The target is an AAA+ ATPase domain-containing protein, or possibly one domain of it. Its binding site is a helical surface with both nonpolar and charged side chains, and the binder is a miniprotein of 69 residues.

Target sequence: MRPAALLITGPPGSGKTTAVLRIIESLRDARPAGFYTAEVRERGVRTGFDLVSLSGRRQILARTGMKGPRVGKYGVDVAGLEAFLGDPEALPEGAGVIIVDEIGKMECLSPRFRTYLMHILDSGVFVIATIALRGDTFIESIKKRPGIVLRTLTRENRDLLVPELVLESRRLAGAGDLRRIS

Starting binder sequence: QPLTKSELERLAREILRKGGDEQARIARRLLRFLRRVPESEADLGFKEFLKSQDGDTEPFEELYRRLRQ

Modelled complex:
Amino acid sequence: MRPAALLITGPPGSGKTTAVLRIIESLRDARPAGFYTAEVRERGVRTGFDLVSLSGRRQILARTGMKGPRVGKYGVDVAGLEAFLGDPEALPEGAGVIIVDEIGKMECLSPRFRTYLMHILDSGVFVIATIALRGDTFIESIKKRPGIVLRTLTRENRDLLVPELVLESRRLAGAGDLRRIS
Amino acid sequence: QPLTKSELERLAREILRKGGDEQARIARRLLRFLRRVPESEADLGFKEFLKSQDGDTEPFEELYRRLRQ
Repeated sequence: MRPAALLITGPPGSGKTTAVLRIIESLRDARPAGFYTAEVRERGVRTGFDLVSLSGRRQILARTGMKGPRVGKYGVDVAGLEAFLGDPEALPEGAGVIIVDEIGKMECLSPRFRTYLMHILDSGVFVIATIALRGDTFIESIKKRPGIVLRTLTRENRDLLVPELVLESRRLAGAGDLRRIS
Repeated sequence: QPLTKSELERLAREILRKGGDEQARIARRLLRFLRRVPESEADLGFKEFLKSQDGDTEPFEELYRRLRQ
């Protein structure tokens, strides 16, 4: 049985989004779709995060001072996230591989995100995602699903692991999987 | 024309022998990386490996270019 997903976990600052961007670049021929998280800065200070779809759509995820549910100093635009998840121009159908950066506290404030994630993990389309190192019961349950390959990225191992993750993601996304366990 | 795993291992060992401390650390990591990579992915893996290194990878890139020709 082929893996349903490759999950990359690790502490903040370990380079998870960088690894995802390297994977996306390497998988251009595999019809990738999904999104990653970009920091937003004003005068050098991080003021929030945007979702950026692989199709180029951009949506506010969180900002300092924004109303809404909070994670740390950030208010989260849950309604914007949910509109983004339902937008076929952001997330077109027919993807060969689905990218989700990140399965984390902000995203999981949305019940629609949780439903979306369960749907894609059950879809038969290979998923590559980052996931919070430590999370609530839902986040931890995702790590334990059958067919999950979980890799932990750290500052100490990223020099070896990131290139391995790129190669692994290409094998899993592009191989036309013959139901072998990798 | 991609380099073989053996050619890349020789590249790493040459730099390990002749390089300074920084290049030696990277070369030892490259040898560990190459042991885990299948032959068919060695050339691509080498390029991805170099992108992930903090430090001066130019000696590896220069020798790679010379061997590829």

The site comprises target Arg22 and residues from Arg158 to Arg171, which the binder faces with its second and third helices and adjoining loops. No binder here was made or assayed; all structures and binding effects are predictions.

## Mutant 1: position 45

The mutation p.Gly45Tyr scores far below the starting design, our first parent sequence. Gly45, in helix 3, only grazes target Pro163 and Leu167, and the mutant has no reliable docked structure. There is probably no room for a ring where this helix approaches the target.

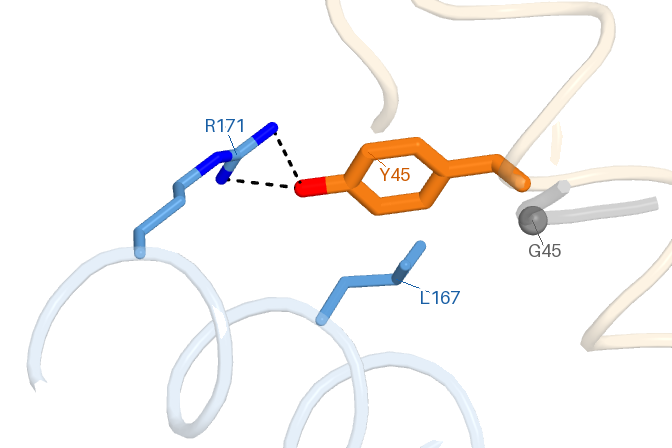
Close-up of p.Gly45Tyr near target Leu167 and Arg171, with the old side chain gray, the new one orange and target residues blue. Each close-up shows one of several predicted models, with close polar atoms joined by dashes; some don't hold up in repeat predictions, and the text doesn't count them.

## Mutant 2: position 33

The substitution p.Phe33Tyr is predicted to be highly damaging. Phe33, in helix 2, rests against target Pro163 and Glu164; with tyrosine, no convincing complex forms. The added hydroxyl may crowd the interface or be buried without a partner.

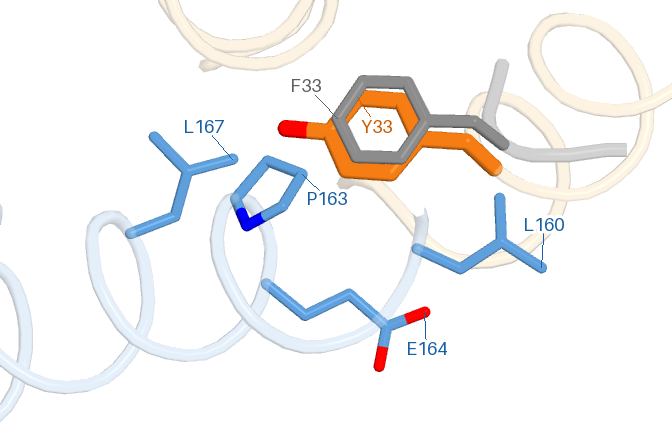
Position 33 in p.Phe33Tyr, with target Leu160, Pro163, Glu164 and Leu167.

## Mutant 3: position 33

With p.Phe33Lys, the binder is predicted to bind much more weakly. Lysine could in principle pair with target Glu164, yet the binding mode becomes uncertain. Both replacements suggest that covering Pro163 calls for a nonpolar side chain.

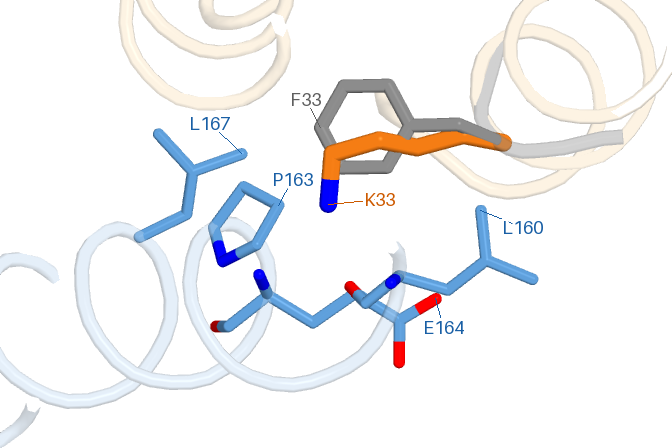
The p.Phe33Lys mutant overlaid on the parent pose, near target Pro163 and Glu164.

## Mutant 4: positions 48, 51 and 52

The combination p.Glu48Lys/p.Lys51His/p.Ser52Thr is computed to be strongly unfavorable. All three helix 3 positions meet target Arg22 in the parent: Glu48 forms a salt bridge, Lys51 lies against it and Ser52 makes a hydrogen bond. The mutant has no dependable placement. Charge reversal at 48 is a plausible cause, but is not isolated.

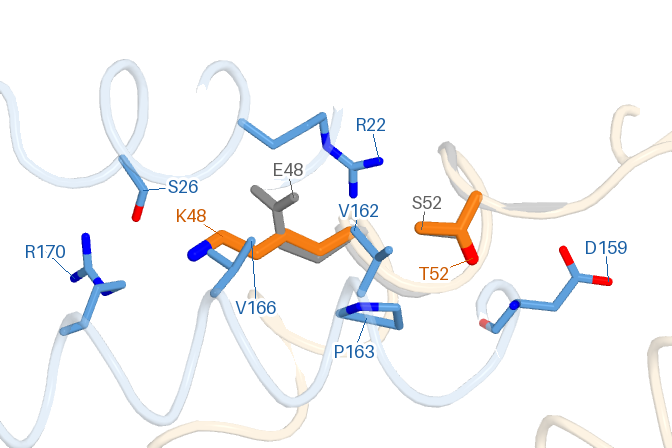
The p.Glu48Lys and p.Ser52Thr mutations overlaid on the parent pose, near target Arg22, Asp159, Pro163 and Val166.

## Mutant 5: position 41

Shortening an acid in helix 3, p.Glu41Asp, is predicted to be harmless, with no real gain. Aspartate keeps the salt bridge to target Arg171 and the contact with Leu167, losing only the packing against Arg171. Either length appears to suffice, and the parent keeps glutamate.

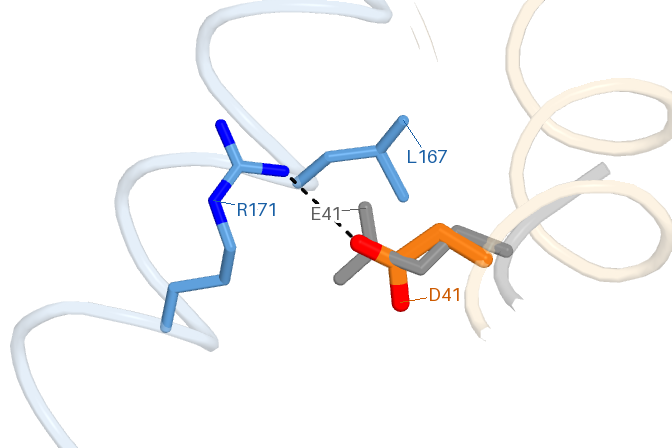
The p.Glu41Asp mutation beside target Leu167 and Arg171.

## Mutant 6: position 38

The mutation p.Pro38Arg scores above the parent sequence and is carried forward. Pro38, in the loop before helix 3, scarcely reaches target Arg171, whereas arginine packs against it. Although both are positive, arginines can stack, and the added contact may outweigh the repulsion.

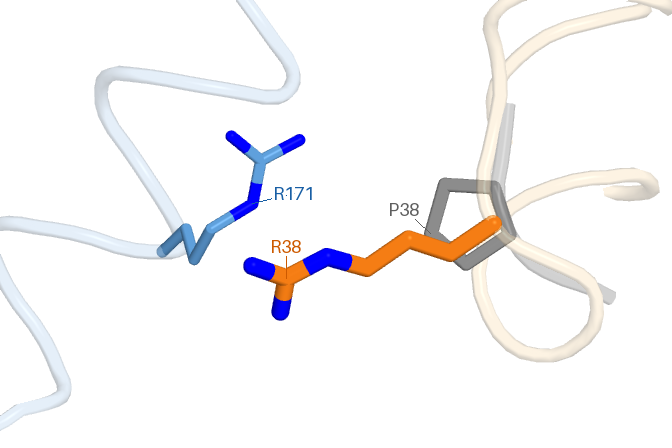
The p.Pro38Arg mutation beside target Arg171.

## Mutant 7: positions 33, 49 and 51

Together, p.Phe33Tyr/p.Phe49Lys/p.Lys51Ile are predicted to be very harmful. No credible complex remains. Phe49, in helix 3, normally covers target Leu160 and Pro163, a poor setting for a charge. However, Tyr33 is damaging alone, so the other mutations cannot be judged separately.

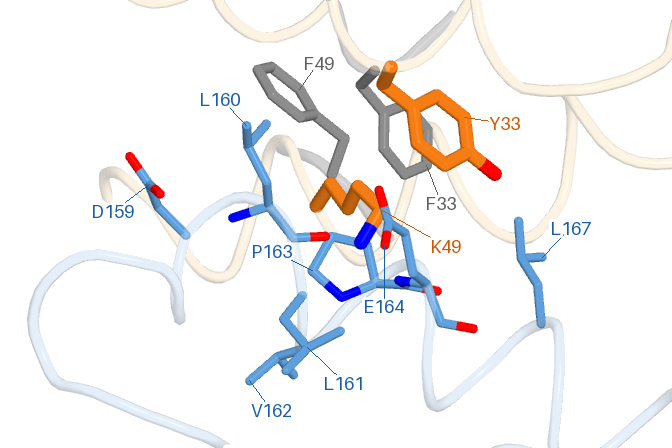
The p.Phe33Tyr and p.Phe49Lys mutations overlaid on the parent pose, near target Leu160, Pro163 and Glu164.

## Mutant 8: position 51

The charge reversal p.Lys51Glu scores far below the parent. Glutamate might be expected to attract target Arg22, but it hardly touches the residue that lysine packed against. Lost packing may contribute, although the contacts do not explain so large an effect.

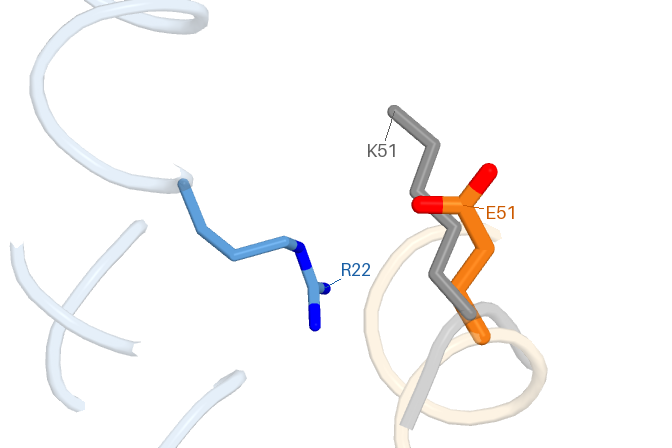
The p.Lys51Glu mutation near target Arg22.

## Mutant 9: positions 29, 36 and 48

A binder carrying p.Arg29Met/p.Arg36His/p.Glu48Arg is predicted to bind far more weakly. In the parent, Arg29 and Arg36 of helix 2 pair with target Asp159 and Glu164, respectively, and Glu48 pairs with Arg22. The mutant lacks a trustworthy docked position, perhaps because these salt bridges are removed together.

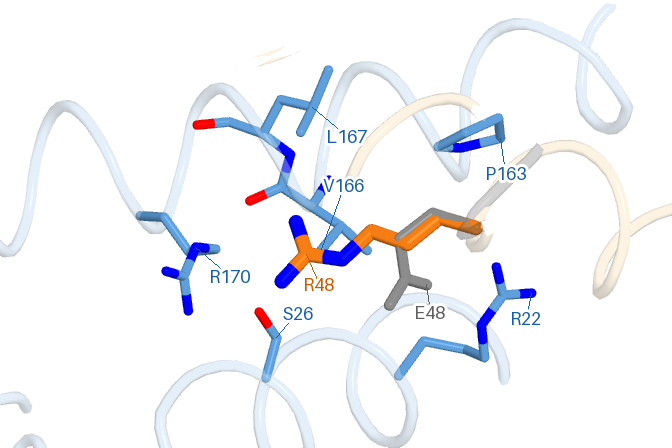
The p.Glu48Arg mutation overlaid on the parent pose, near target Arg22, Pro163 and Val166.

## Mutant 10: position 52

The substitution p.Ser52Val is computed to be favorable and joins the parent sequence. Valine gives up the hydrogen bond to target Arg22, keeps contact with Asp159 and Pro163, and reaches Val162. Binder Glu41 also packs against Arg171. Nonpolar contact at 52 seems to be worth more than the hydrogen bond.

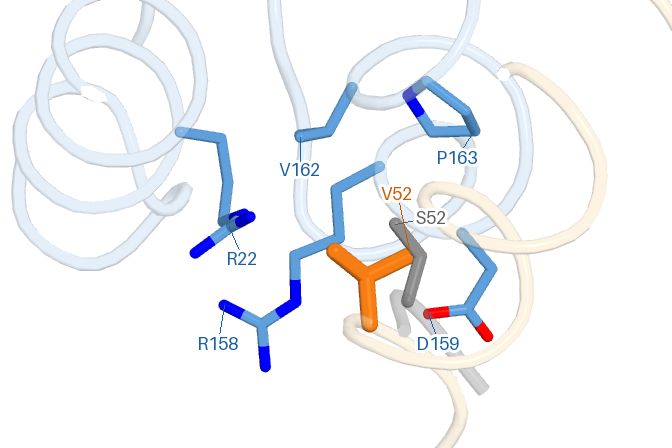
The p.Ser52Val mutation among target Arg22, Asp159, Val162 and Pro163.

## Mutant 11: positions 33, 37 and 49

The nonpolar exchanges p.Phe33Leu/p.Val37Ile/p.Phe49Leu are predicted to be severely damaging. The phenylalanines had flanked target Pro163, while loop residue Val37 touched Leu167. Now the binder shifts, none of these positions holds a stable contact, and Val52 leaves Pro163. Shape evidently matters as well as hydrophobicity, though no single mutation can be blamed.

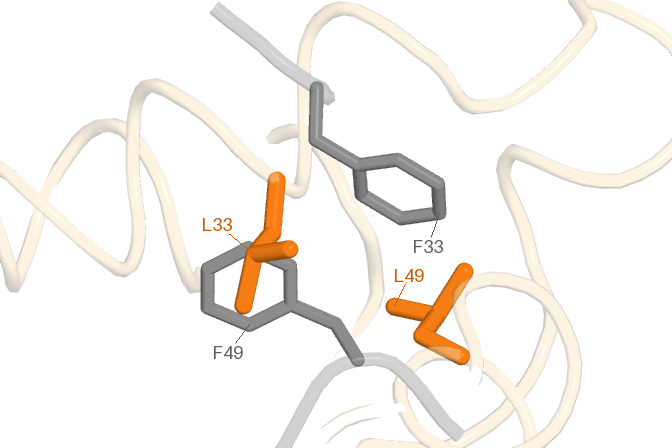
The p.Phe33Leu and p.Phe49Leu mutations, with the parent binder overlaid on the new pose and no target residue close enough to draw.

## Mutant 12: position 40

The mutation p.Ser40Glu scores level with the parent and is not retained. Neither side chain makes a lasting target contact from this helix 3 position, which probably explains the indifference.

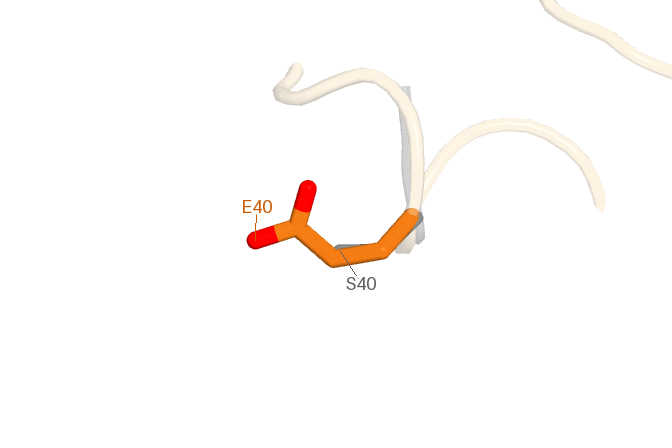
The p.Ser40Glu mutation, with no target residue close enough to draw.

## Mutant 13: positions 2, 25 and 38

The set p.Pro2Ala/p.Arg25Glu/p.Arg38Pro is computed to be very unfavorable. Restoring Pro38 removes the packing against target Arg171. The drop exceeds the earlier gain from Arg38, so positions 2 and 25 may contribute indirectly, though neither has a stable target contact before or after.

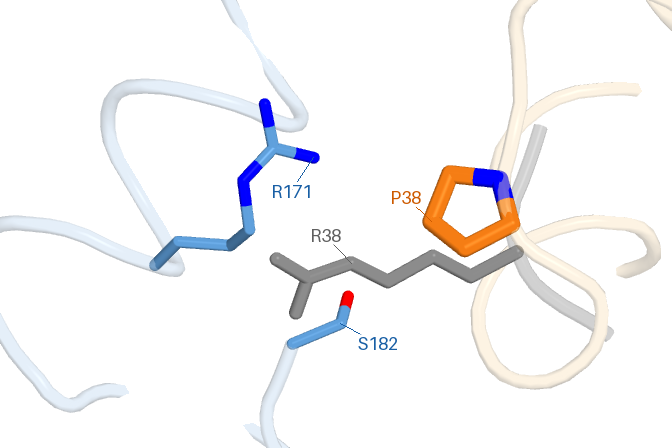
The p.Arg38Pro mutation near target Arg171 and Ser182.

## Mutant 14: position 44

In helix 3, p.Leu44Tyr is predicted to be tolerated, without advantage. Leucine touches target Leu167 and Arg170, whereas tyrosine keeps only Arg170. Binder Phe33 gains contact with Leu167 as Glu48 loses Pro163. These changes may roughly cancel, and Leu44 stays.

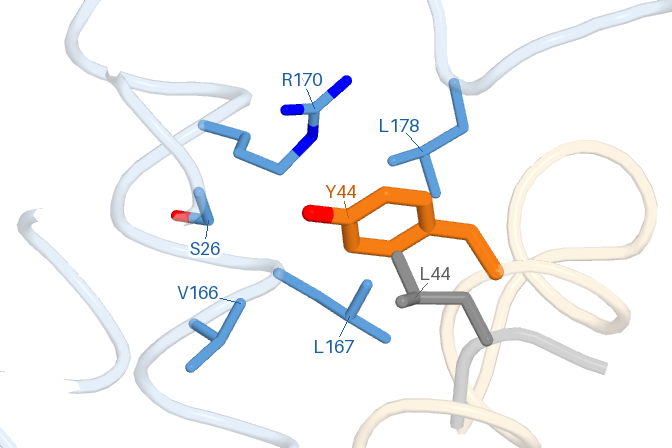
The p.Leu44Tyr mutation near target Val166, Leu167 and Arg170.

## Mutant 15: positions 32, 47 and 54

The combination p.Arg32Glu/p.Lys47Arg/p.Asp54Pro is predicted to be advantageous and becomes the parent sequence. Glu32, in helix 2, packs against target Leu160, which arginine only brushed. In the loop after helix 3, Pro54 meets Asp159, where aspartate had no stable contact and risked repulsion. Position 47 stays off the interface. Either new contact could account for the gain.

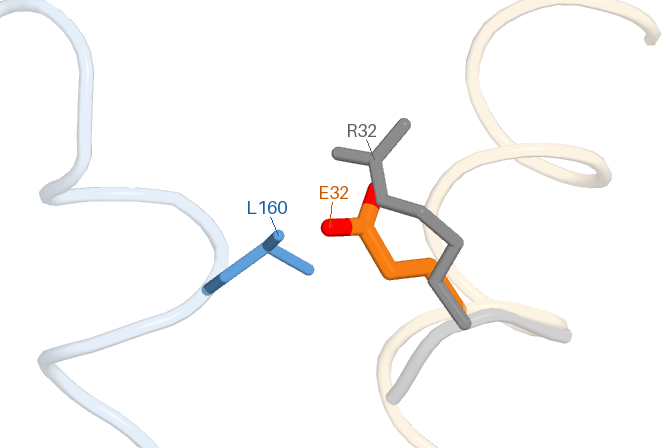
The p.Arg32Glu mutation beside target Leu160.

## Mutant 16: positions 29, 48 and 51

The triple mutant p.Arg29Asn/p.Glu48Arg/p.Lys51Arg scores far below the parent. The salt bridges from binder position 29 to target Asp159 and from 48 to Arg22 disappear. Binder Val37 also loses Leu167, and Phe49 loses Leu160. New contacts, Arg48 with target Ser26 and an Arg51 salt bridge to target Glu25, apparently fail to compensate.

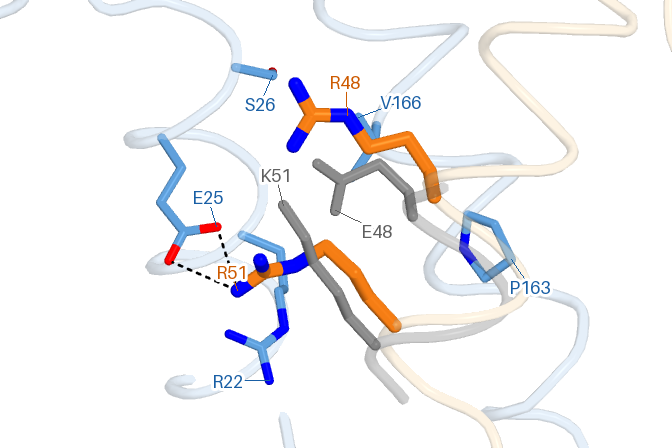
The p.Glu48Arg and p.Lys51Arg mutations near target Arg22, Glu25 and Ser26.

## Mutant 17: position 40

In the current parent, p.Ser40Glu is computed to be neutral. Serine has no lasting contact and glutamate merely skims target Leu178, presumably too little to matter. Serine is kept.

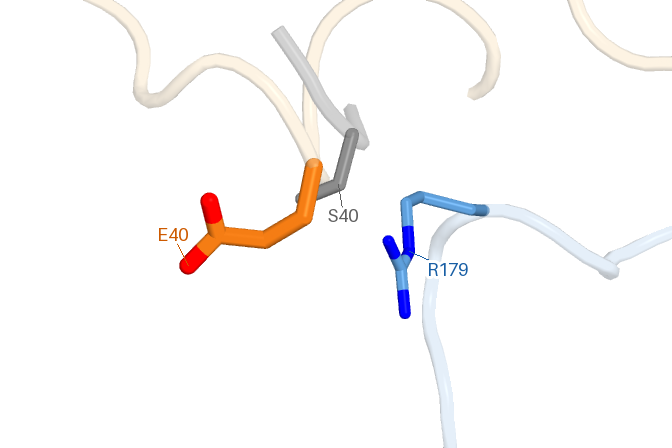
The p.Ser40Glu mutation near target Arg179.

## Mutant 18: position 48

The conservative mutation p.Glu48Asp is predicted to be very harmful. Aspartate loses the salt bridge to target Arg22 and the packing on Pro163, and only grazes Val166. Binder Phe49 and Val52 also lose Leu160 and Val162, respectively. Unlike position 41, this position seems to need glutamate's reach as well as its charge.

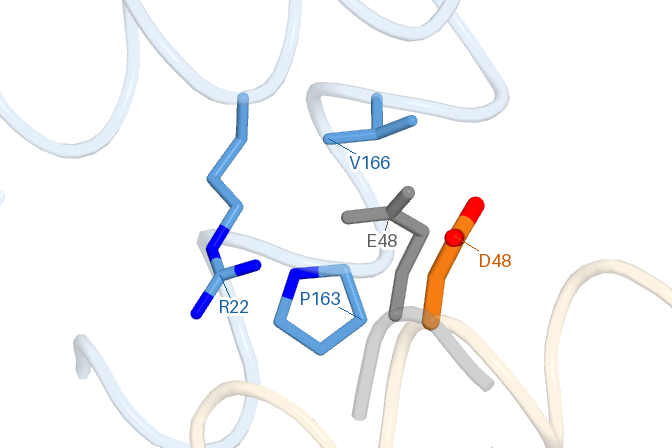
The p.Glu48Asp mutation near target Arg22, Pro163 and Val166.

## The resulting binder

The best design is mutant 15, which carries p.Arg32Glu/p.Pro38Arg/p.Lys47Arg/p.Ser52Val/p.Asp54Pro relative to the start. It scores far above the starting design, and its interface is predicted with confidence.

Final binder sequence: QPLTKSELERLAREILRKGGDEQARIARRLLEFLRRVRESEADLGFREFLKVQPGDTEPFEELYRRLRQ

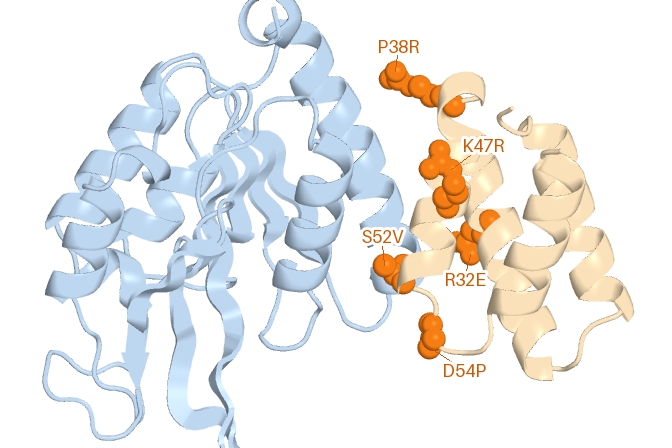
The final complex, with the target pale blue, the binder pale orange and side chains that differ from the start as orange spheres.

The predictions favor a closely fitted nonpolar core around target Pro163, made of binder Phe33, Phe49 and Val52, with glycine at 45. Val37 and Leu44 extend this surface over target Leu167.

Around the core, the favored design pairs binder Glu48 with target Arg22, Arg29 with Asp159, Arg36 with Glu164, and an acid at 41 with Arg171. Of these, Glu48 has the clearest support from a single mutation. Binder Arg38 and Lys51 are preferred even beside target arginines, apparently for their packing. Glu32 and Pro54 add contacts at the edge, although their benefit is seen only jointly with Arg47. Positions 40, 41 and 44 allow some variation.

The predictions argue against bulk at 45, a polar or charged replacement for Phe33, exchanging the core's nonpolar residues all at once, an acid at 51, and a shorter or positive side chain at 48.